# Mutational analysis of a minibinder designed against bacterial DNA polymerase beta

The target was a bacterial DNA polymerase beta, possibly a single domain of it: MVADSIGIKAKYDQEVPVYPDQKTLEEICRKVVETAHPLRIILFGSAARGEMHQDSDVDILVLIPEGTHRLHTAMDLHQAMLDVNAEVAVDFVVAWPSQLEKHGASPYLIYRDVLREGMELYNAAA

The starting design was a three-helix minibinder of 65 residues: MFPSEEEIKFFVRQLYLIGNKDPLAFLEFLGEQGIDPKKMSPEEKKAYVDLFNRYFEEFKRERRR

Here is the predicted structure of the unmutated complex.
Amino acid sequence: MVADSIGIKAKYDQEVPVYPDQKTLEEICRKVVETAHPLRIILFGSAARGEMHQDSDVDILVLIPEGTHRLHTAMDLHQAMLDVNAEVAVDFVVAWPSQLEKHGASPYLIYRDVLREGMELYNAAA
Amino acid sequence: MFPSEEEIKFFVRQLYLIGNKDPLAFLEFLGEQGIDPKKMSPEEKKAYVDLFNRYFEEFKRERRR
Repeated sequence: MVADSIGIKAKYDQEVPVYPDQKTLEEICRKVVETAHPLRIILFGSAARGEMHQDSDVDILVLIPEGTHRLHTAMDLHQAMLDVNAEVAVDFVVAWPSQLEKHGASPYLIYRDVLREGMELYNAAA
Repeated sequence: MFPSEEEIKFFVRQLYLIGNKDPLAFLEFLGEQGIDPKKMSPEEKKAYVDLFNRYFEEFKRERRR
């Protein structure tokens, strides 16, 4: 094994790529819980993979009880986020648990990504 | 029960974020919101599909910058 990584360590210590910090995620989650009373909140996409850059949105799936009005919930979350001073754009996908189940195998939809690499931020049952 | 343009734009954004490009999925989602596609005239369906495609392209440009 070659031990040439010392220079790499020095460069790595400077700054990490832009991504939401823990306090920002906590504020987002608190606002979502207050607004939508979700079953679960799941981070997905580049933020969940640790691959965020300055132009990346924070992608969040918000699971709500089956039959709850998804469109109205998404609009309420949009309004609620106006009060949150997040330095990144946040995109919400509002879904029912049945949508995850029905579409979780589709390579064309984000539900598979959520199931494979999503990070659960909140669970009402926990 | 009739959605405003703002509500339609948010629905299209939901489909955009999900990755679903199919206008039929949009019409089915309207059905889930109480707007039955079976009761729409061909002209109403076309208007909704045109709005779907227009907003979808708008979001696509915004996401890429």

The target site included a helical stretch bearing Arg70, Leu71, Ala74, Met75 and His78, a strand from Asp91 to Val94, and the segment from Tyr108 to Tyr111. Asp55, Asp57 and Asp59 added negative charge.

All structures and rankings here came from computational prediction, and no affinity was measured. Each variant carried mutations in the binder and was compared with the parent sequence, the best design up to that point.

## 1. R13T/I18V

Arg13 and Ile18 in helix 1 were both shortened. Their original contacts were unknown, because the starting design could not be placed reliably on the target. The variant ranked worse. Its placement was also uncertain, so no contact explained the decline.

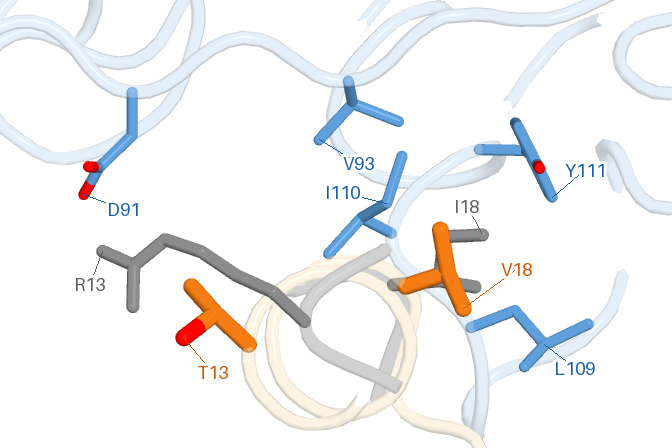
R13T/I18V near target Asp91, Val93 and Tyr111, with old side chains in gray, new ones in orange and target residues in blue. Here and below, any dashes link polar atoms that lie close in one sampled model; the description keeps to bonds found in a majority of the models.

## 2. E7D/R65K

These mutations preserved the charges of Glu7 in helix 1 and Arg65 at the C-terminus. Predicted binding was reduced, and the orientation remained unresolved. Keeping the charges was not enough to keep the rank.

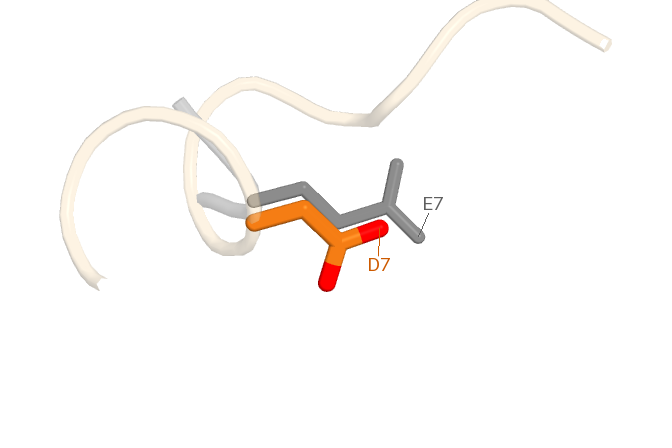
E7D, with the old binder overlaid on the new pose and no target residue close enough to draw.

## 3. E6Y/E32D

Glu6 in helix 1 became aromatic, and Glu32 in helix 2 lost a methylene group. Predicted binding was essentially unchanged, and the mutations were not kept. This variant did adopt a defined pose, with Tyr6 against target Met75 and Asp32 lacking a stable partner, but that brought no clear advantage.

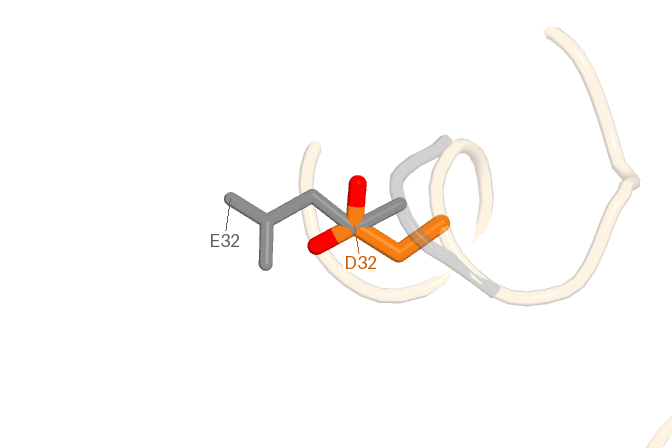
E32D, with the old binder superposed on the new pose and no target residue within drawing range.

## 4. F10W/R13H

In helix 1, Phe10 was enlarged to tryptophan and Arg13 was replaced by the shorter, mostly neutral histidine. The pair ranked worse than the parent sequence. Without a dependable pose, the effects of added bulk and lost charge could not be assessed.

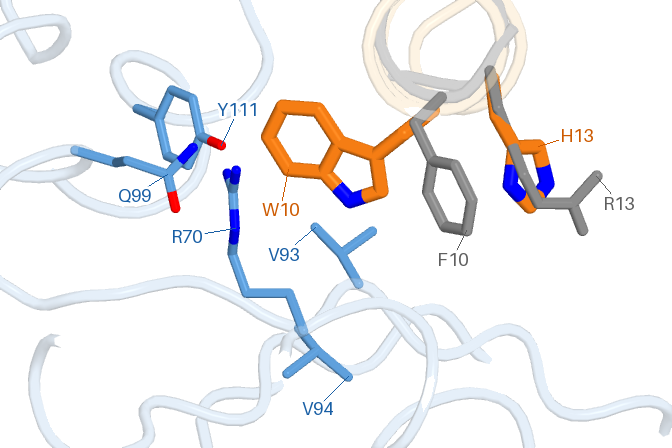
F10W/R13H near target Arg70, Val93 and Tyr111, with the old binder overlaid on the new pose.

## 5. E7Q/R65E

Glu7 in helix 1 was neutralized, and the charge of terminal Arg65 was reversed. The variant ranked about level with the parent sequence, which was retained. Gln7 lay against target Met75, whereas Glu65 made no persistent contact.

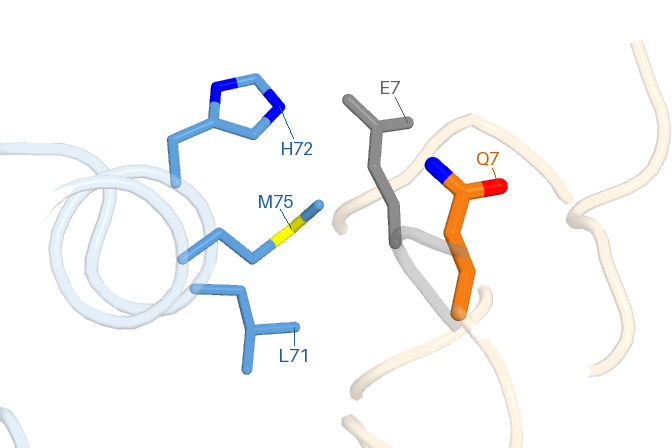
E7Q beside target Leu71, His72 and Met75.

## 6. Q14Y/R63H

Aromatic rings replaced Gln14 in helix 1 and Arg63 in helix 3. Predicted binding was reduced. The modelled complex was too uncertain to suggest why.

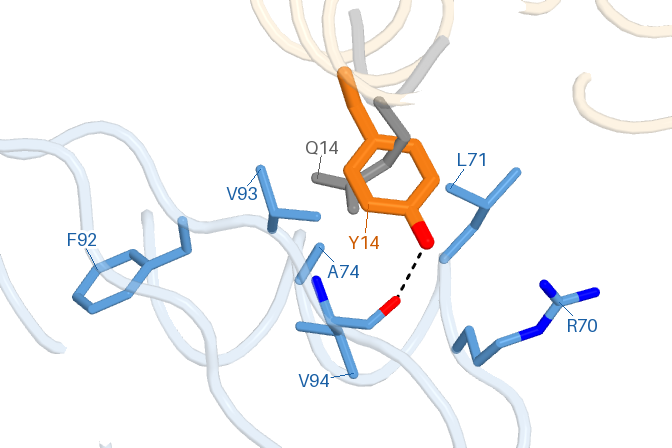
Q14Y with target Leu71, Ala74, Phe92 and Val94.

## 7. I18L/R63Y

Ile18 in helix 1 was exchanged for its isomer leucine, and Arg63 in helix 3 for tyrosine. This combination ranked worse and had no settled orientation. It shared the loss of Arg63 with the preceding variant, though neither isolated that change.

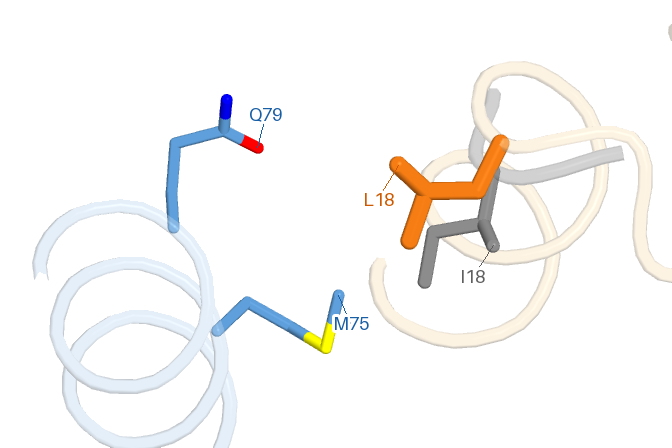
I18L near target Met75 and Gln79, with the old binder superposed on the new pose.

## 8. Q14N/N20S

Gln14 in helix 1 and Asn20 in the following loop gave way to smaller polar residues. The result was a worse rank. Shorter side chains have less reach for hydrogen bonding, but no reliable interface was available to test that explanation.

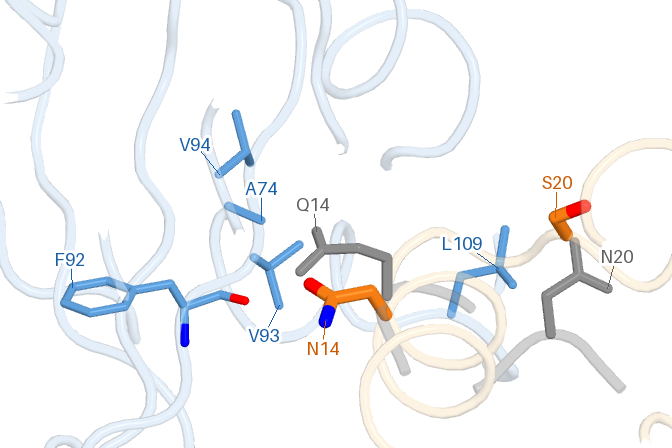
Q14N/N20S with target Ala74, Phe92, Val94 and Leu109.

## 9. R13L/I18T

Within helix 1, charged Arg13 became hydrophobic and hydrophobic Ile18 became polar. Predicted binding was reduced, and the binder's position stayed ambiguous.

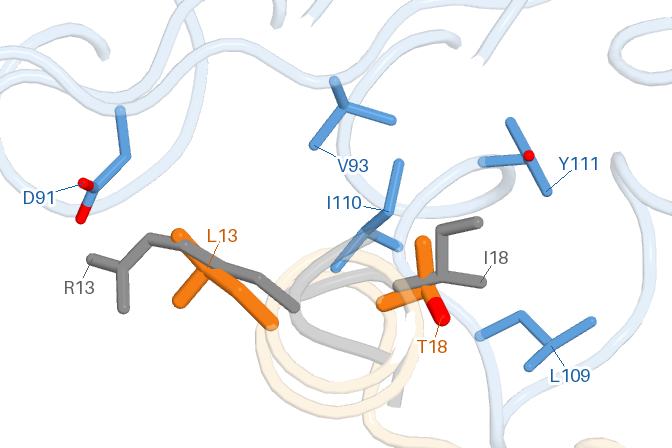
R13L/I18T near target Asp91, Ile110 and Tyr111.

## 10. E6K/R13V

Glu6 was switched to a positive residue and Arg13 to valine, both in helix 1. The variant ranked worse, with no interpretable contacts. Every variant lacking Arg13 had lost ground, suggesting that the arginine was useful, although each carried a second mutation.

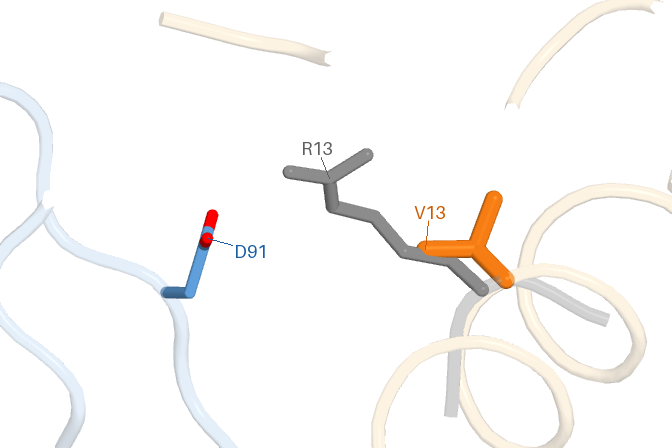
R13V beside target Asp91.

## 11. F29W/R63N

Phe29 in helix 2 received a larger ring system, and Arg63 in helix 3 became a short amide. Predicted binding was reduced. No clear pose emerged, but the result fitted a possible cost of removing Arg63.

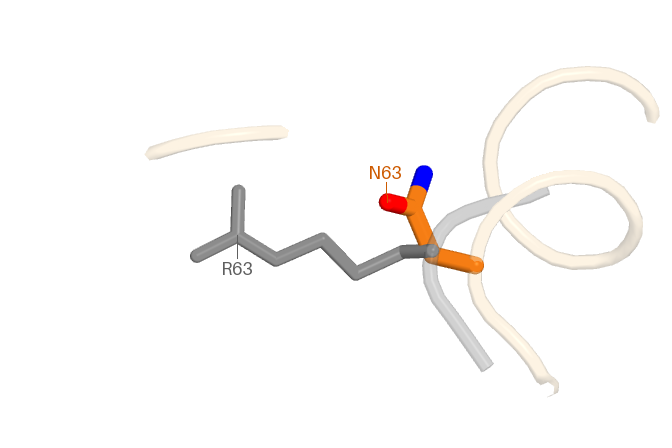
R63N, with the old binder overlaid on the new pose and no target residue near enough to show.

## 12. E7V/Q14L

Aliphatic side chains replaced polar Glu7 and Gln14 in helix 1. This variant ranked worse, leaving the starting design as the parent sequence. The added hydrophobicity did not establish a defined binding mode.

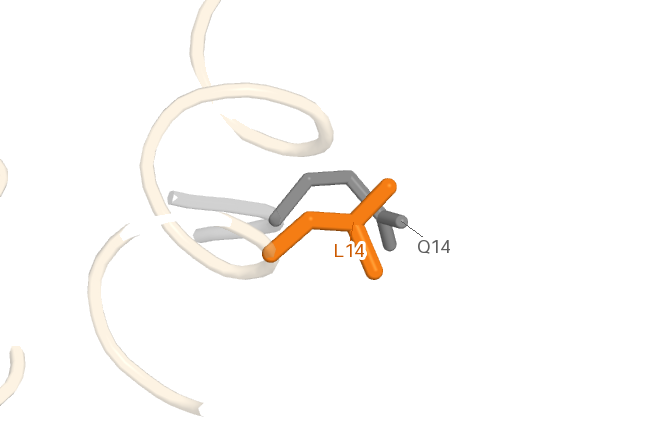
Q14L, with the old binder superposed on the new pose and no target residue in drawing range.

## 13. F10M/Q33N

Phe10 in helix 1 became methionine, and Gln33 in helix 2 was shortened to asparagine. Neither original residue had assignable contacts. Predicted binding was greatly improved, and the variant became the parent sequence.

The binder now had a defined pose, with Met10 nestled among target Leu71, Ala74, Met75 and His78. A flexible, unbranched side chain may have fitted this largely nonpolar helical surface better than the rigid rings of phenylalanine or tryptophan. Asn33 had no consistent partner in this model, making Met10 the likelier contributor, but the mutations were not tested separately.

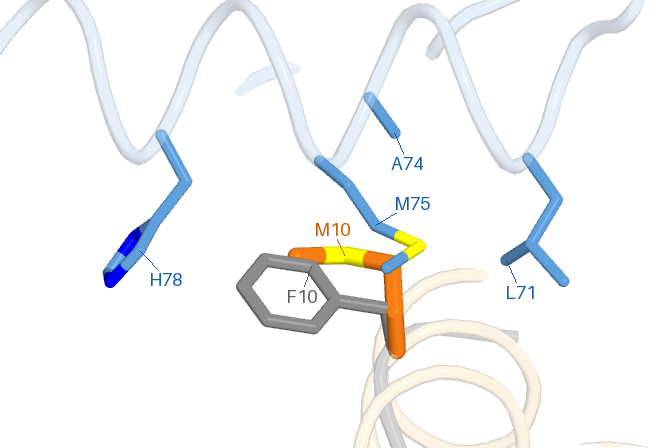
F10M among target Leu71, Ala74, Met75 and His78.

## 14. F11M/I18A

Both mutations lay in helix 1. Phe11 had rested against target Leu71, while Ile18 had contacted target Ile110 and Tyr111 and formed a backbone-to-backbone hydrogen bond with Ile110. The variant ranked far better and was carried forward as the parent sequence.

Met11 still touched Leu71. Ala18 kept the backbone bond and the Tyr111 contact but gave up packing against Ile110. Elsewhere, binder Asn20 reached target Leu109, and target Arg70 gained a contact with binder Phe29 and a salt bridge with binder Glu32. Binder Glu7 lost its hydrogen bond to target His72, and binder Leu17 left target Val93. Slimmer side chains may have let the binder settle so that its loop and helix 2 engaged more fully, although neither mutation could be credited alone.

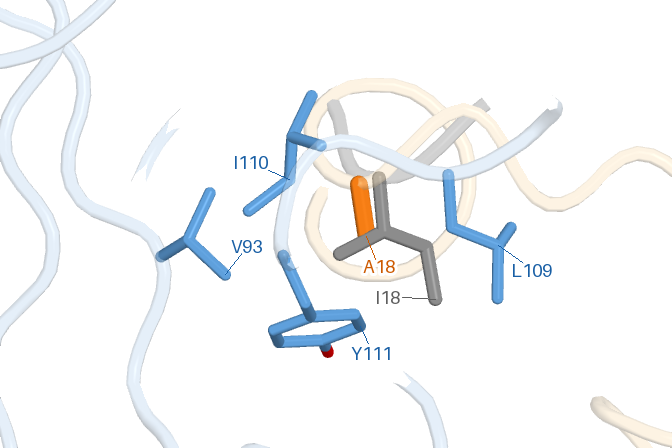
I18A with target Val93, Leu109, Ile110 and Tyr111.

## 15. E7Q/A18V

In helix 1, Glu7 lost its charge and Ala18 was enlarged to valine. Glu7 had touched target Leu71 and Met75, and Ala18 had contacted target Tyr111 and the backbone of Ile110. Predicted binding was about unchanged, so the parent sequence stood.

Gln7 kept the same partners, suggesting that this packing did not need a charge. Val18 preserved the alanine's interactions and added packing against target Val93 and Ile110, while binder Leu17 regained Val93. The additional contacts gave no evident benefit.

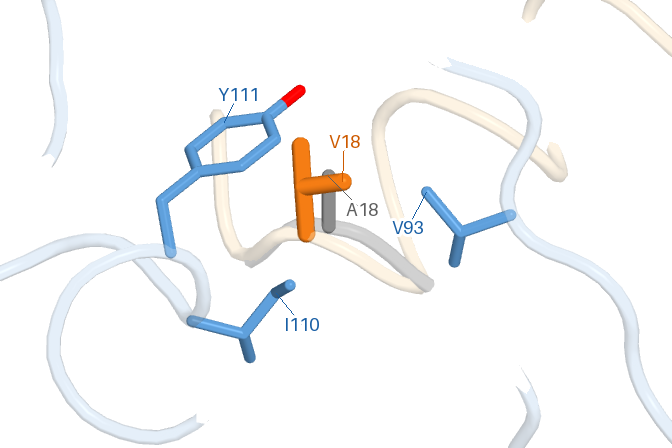
A18V beside target Val93, Ile110 and Tyr111.

## 16. A18H/K38E

Histidine replaced Ala18, next to target Ile110 and Tyr111, and glutamate replaced Lys38, a loop residue without lasting target contacts. Predicted binding was sharply reduced, and the variant was discarded.

His18 retained the backbone bond to Ile110, lay against target Val93 and Tyr111, and hydrogen-bonded to Tyr111. Binder Leu17 again met Val93, and Glu38 remained unengaged. These contacts did not explain the loss. Accommodating a polar ring in a hydrophobic patch may have been costly, or the charge reversal may have been unfavorable toward a site rich in aspartates.

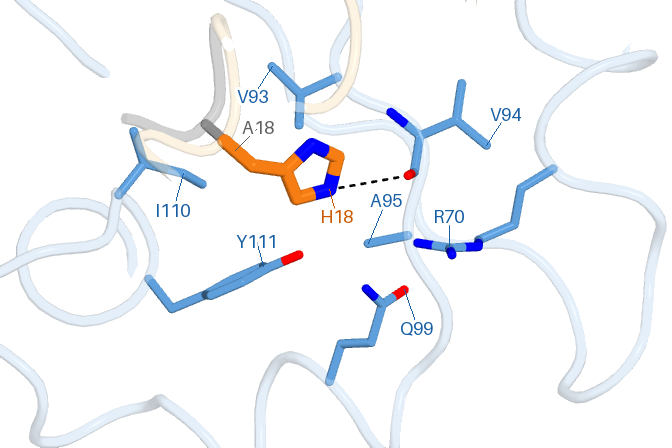
A18H with target residues including Val93, Gln99, Ile110 and Tyr111.

## 17. Q14F/R65K

Gln14 in helix 1 became phenylalanine, and terminal Arg65 became lysine. Gln14 had touched target Ala74 and hydrogen-bonded to the backbone of Phe92 and Val94, while Arg65 had formed a salt bridge with target Asp57. The variant ranked far worse and was not kept.

The binder could no longer be positioned with confidence. A phenylalanine side chain cannot make the amide's hydrogen bonds, whereas lysine retains a positive charge, so Q14F was the more plausible cause. However, R65K had also appeared in an earlier variant that ranked worse, and it may have contributed.

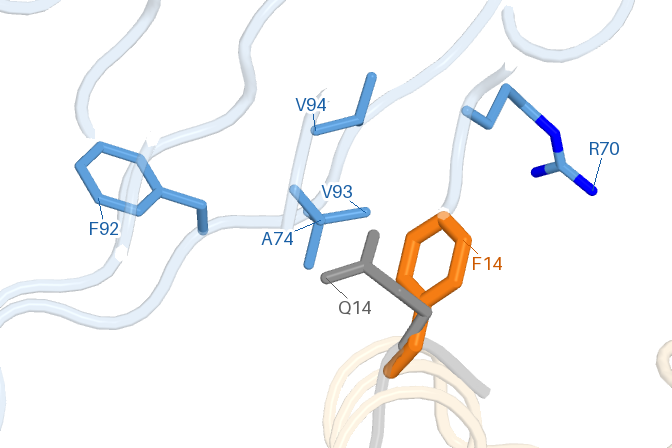
Q14F with target Ala74, Phe92, Val93 and Val94.

## The best design and what the predictions favor

Variant 14, carrying F10M/F11M/I18A/Q33N, was the best overall. It ranked far better than the starting design and had a confidently predicted interface.

Its sequence was: MFPSEEEIKMMVRQLYLAGNKDPLAFLEFLGENGIDPKKMSPEEKKAYVDLFNRYFEEFKRERRR

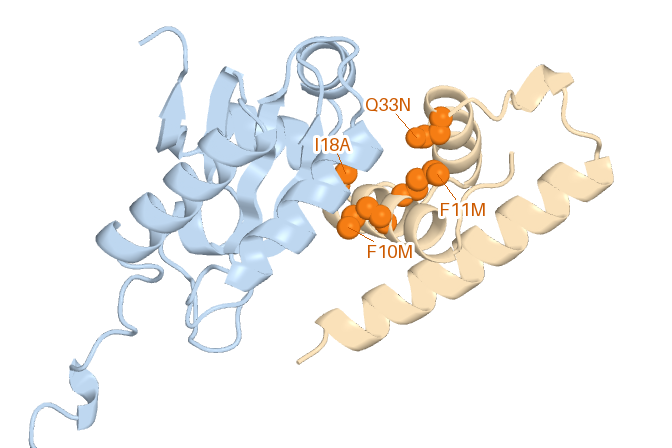
The final complex, with the target in pale blue, the binder in pale orange and side chains that differ from the start as orange spheres.

The predictions favor an interface carried by binder helix 1, with flexible hydrophobic side chains against the target helix. Met10 covered the surface from Leu71 to His78, flanked by Met11 on Leu71 and by Glu6 and Glu7 on Met75. Position 18 appears to suit a small nonpolar residue, alanine or valine in the final background, beside target Tyr111 and with its backbone bonded to Ile110.

Around this core, the models favor glutamine at position 14 to hydrogen-bond to the target strand, and arginines facing the acidic residues. Binder Arg13 paired with target Asp91, and binder Arg63 with Asp57, Asp59 and Asp91. Binder Arg65 also reached Asp57, though the evidence for its importance was mixed. In helix 2, Phe29 lay against target Arg70 and Leu71, and acidic Glu32 paired with Arg70. In the final model, binder Asn33 also hydrogen-bonded to target His69.

The predictions argue against aromatic residues at position 10, replacement of Gln14, removal of Arg13 or Arg63, and possibly histidine at position 18. These preferences are inferences from paired mutations, and extra contacts alone did not ensure better predicted binding.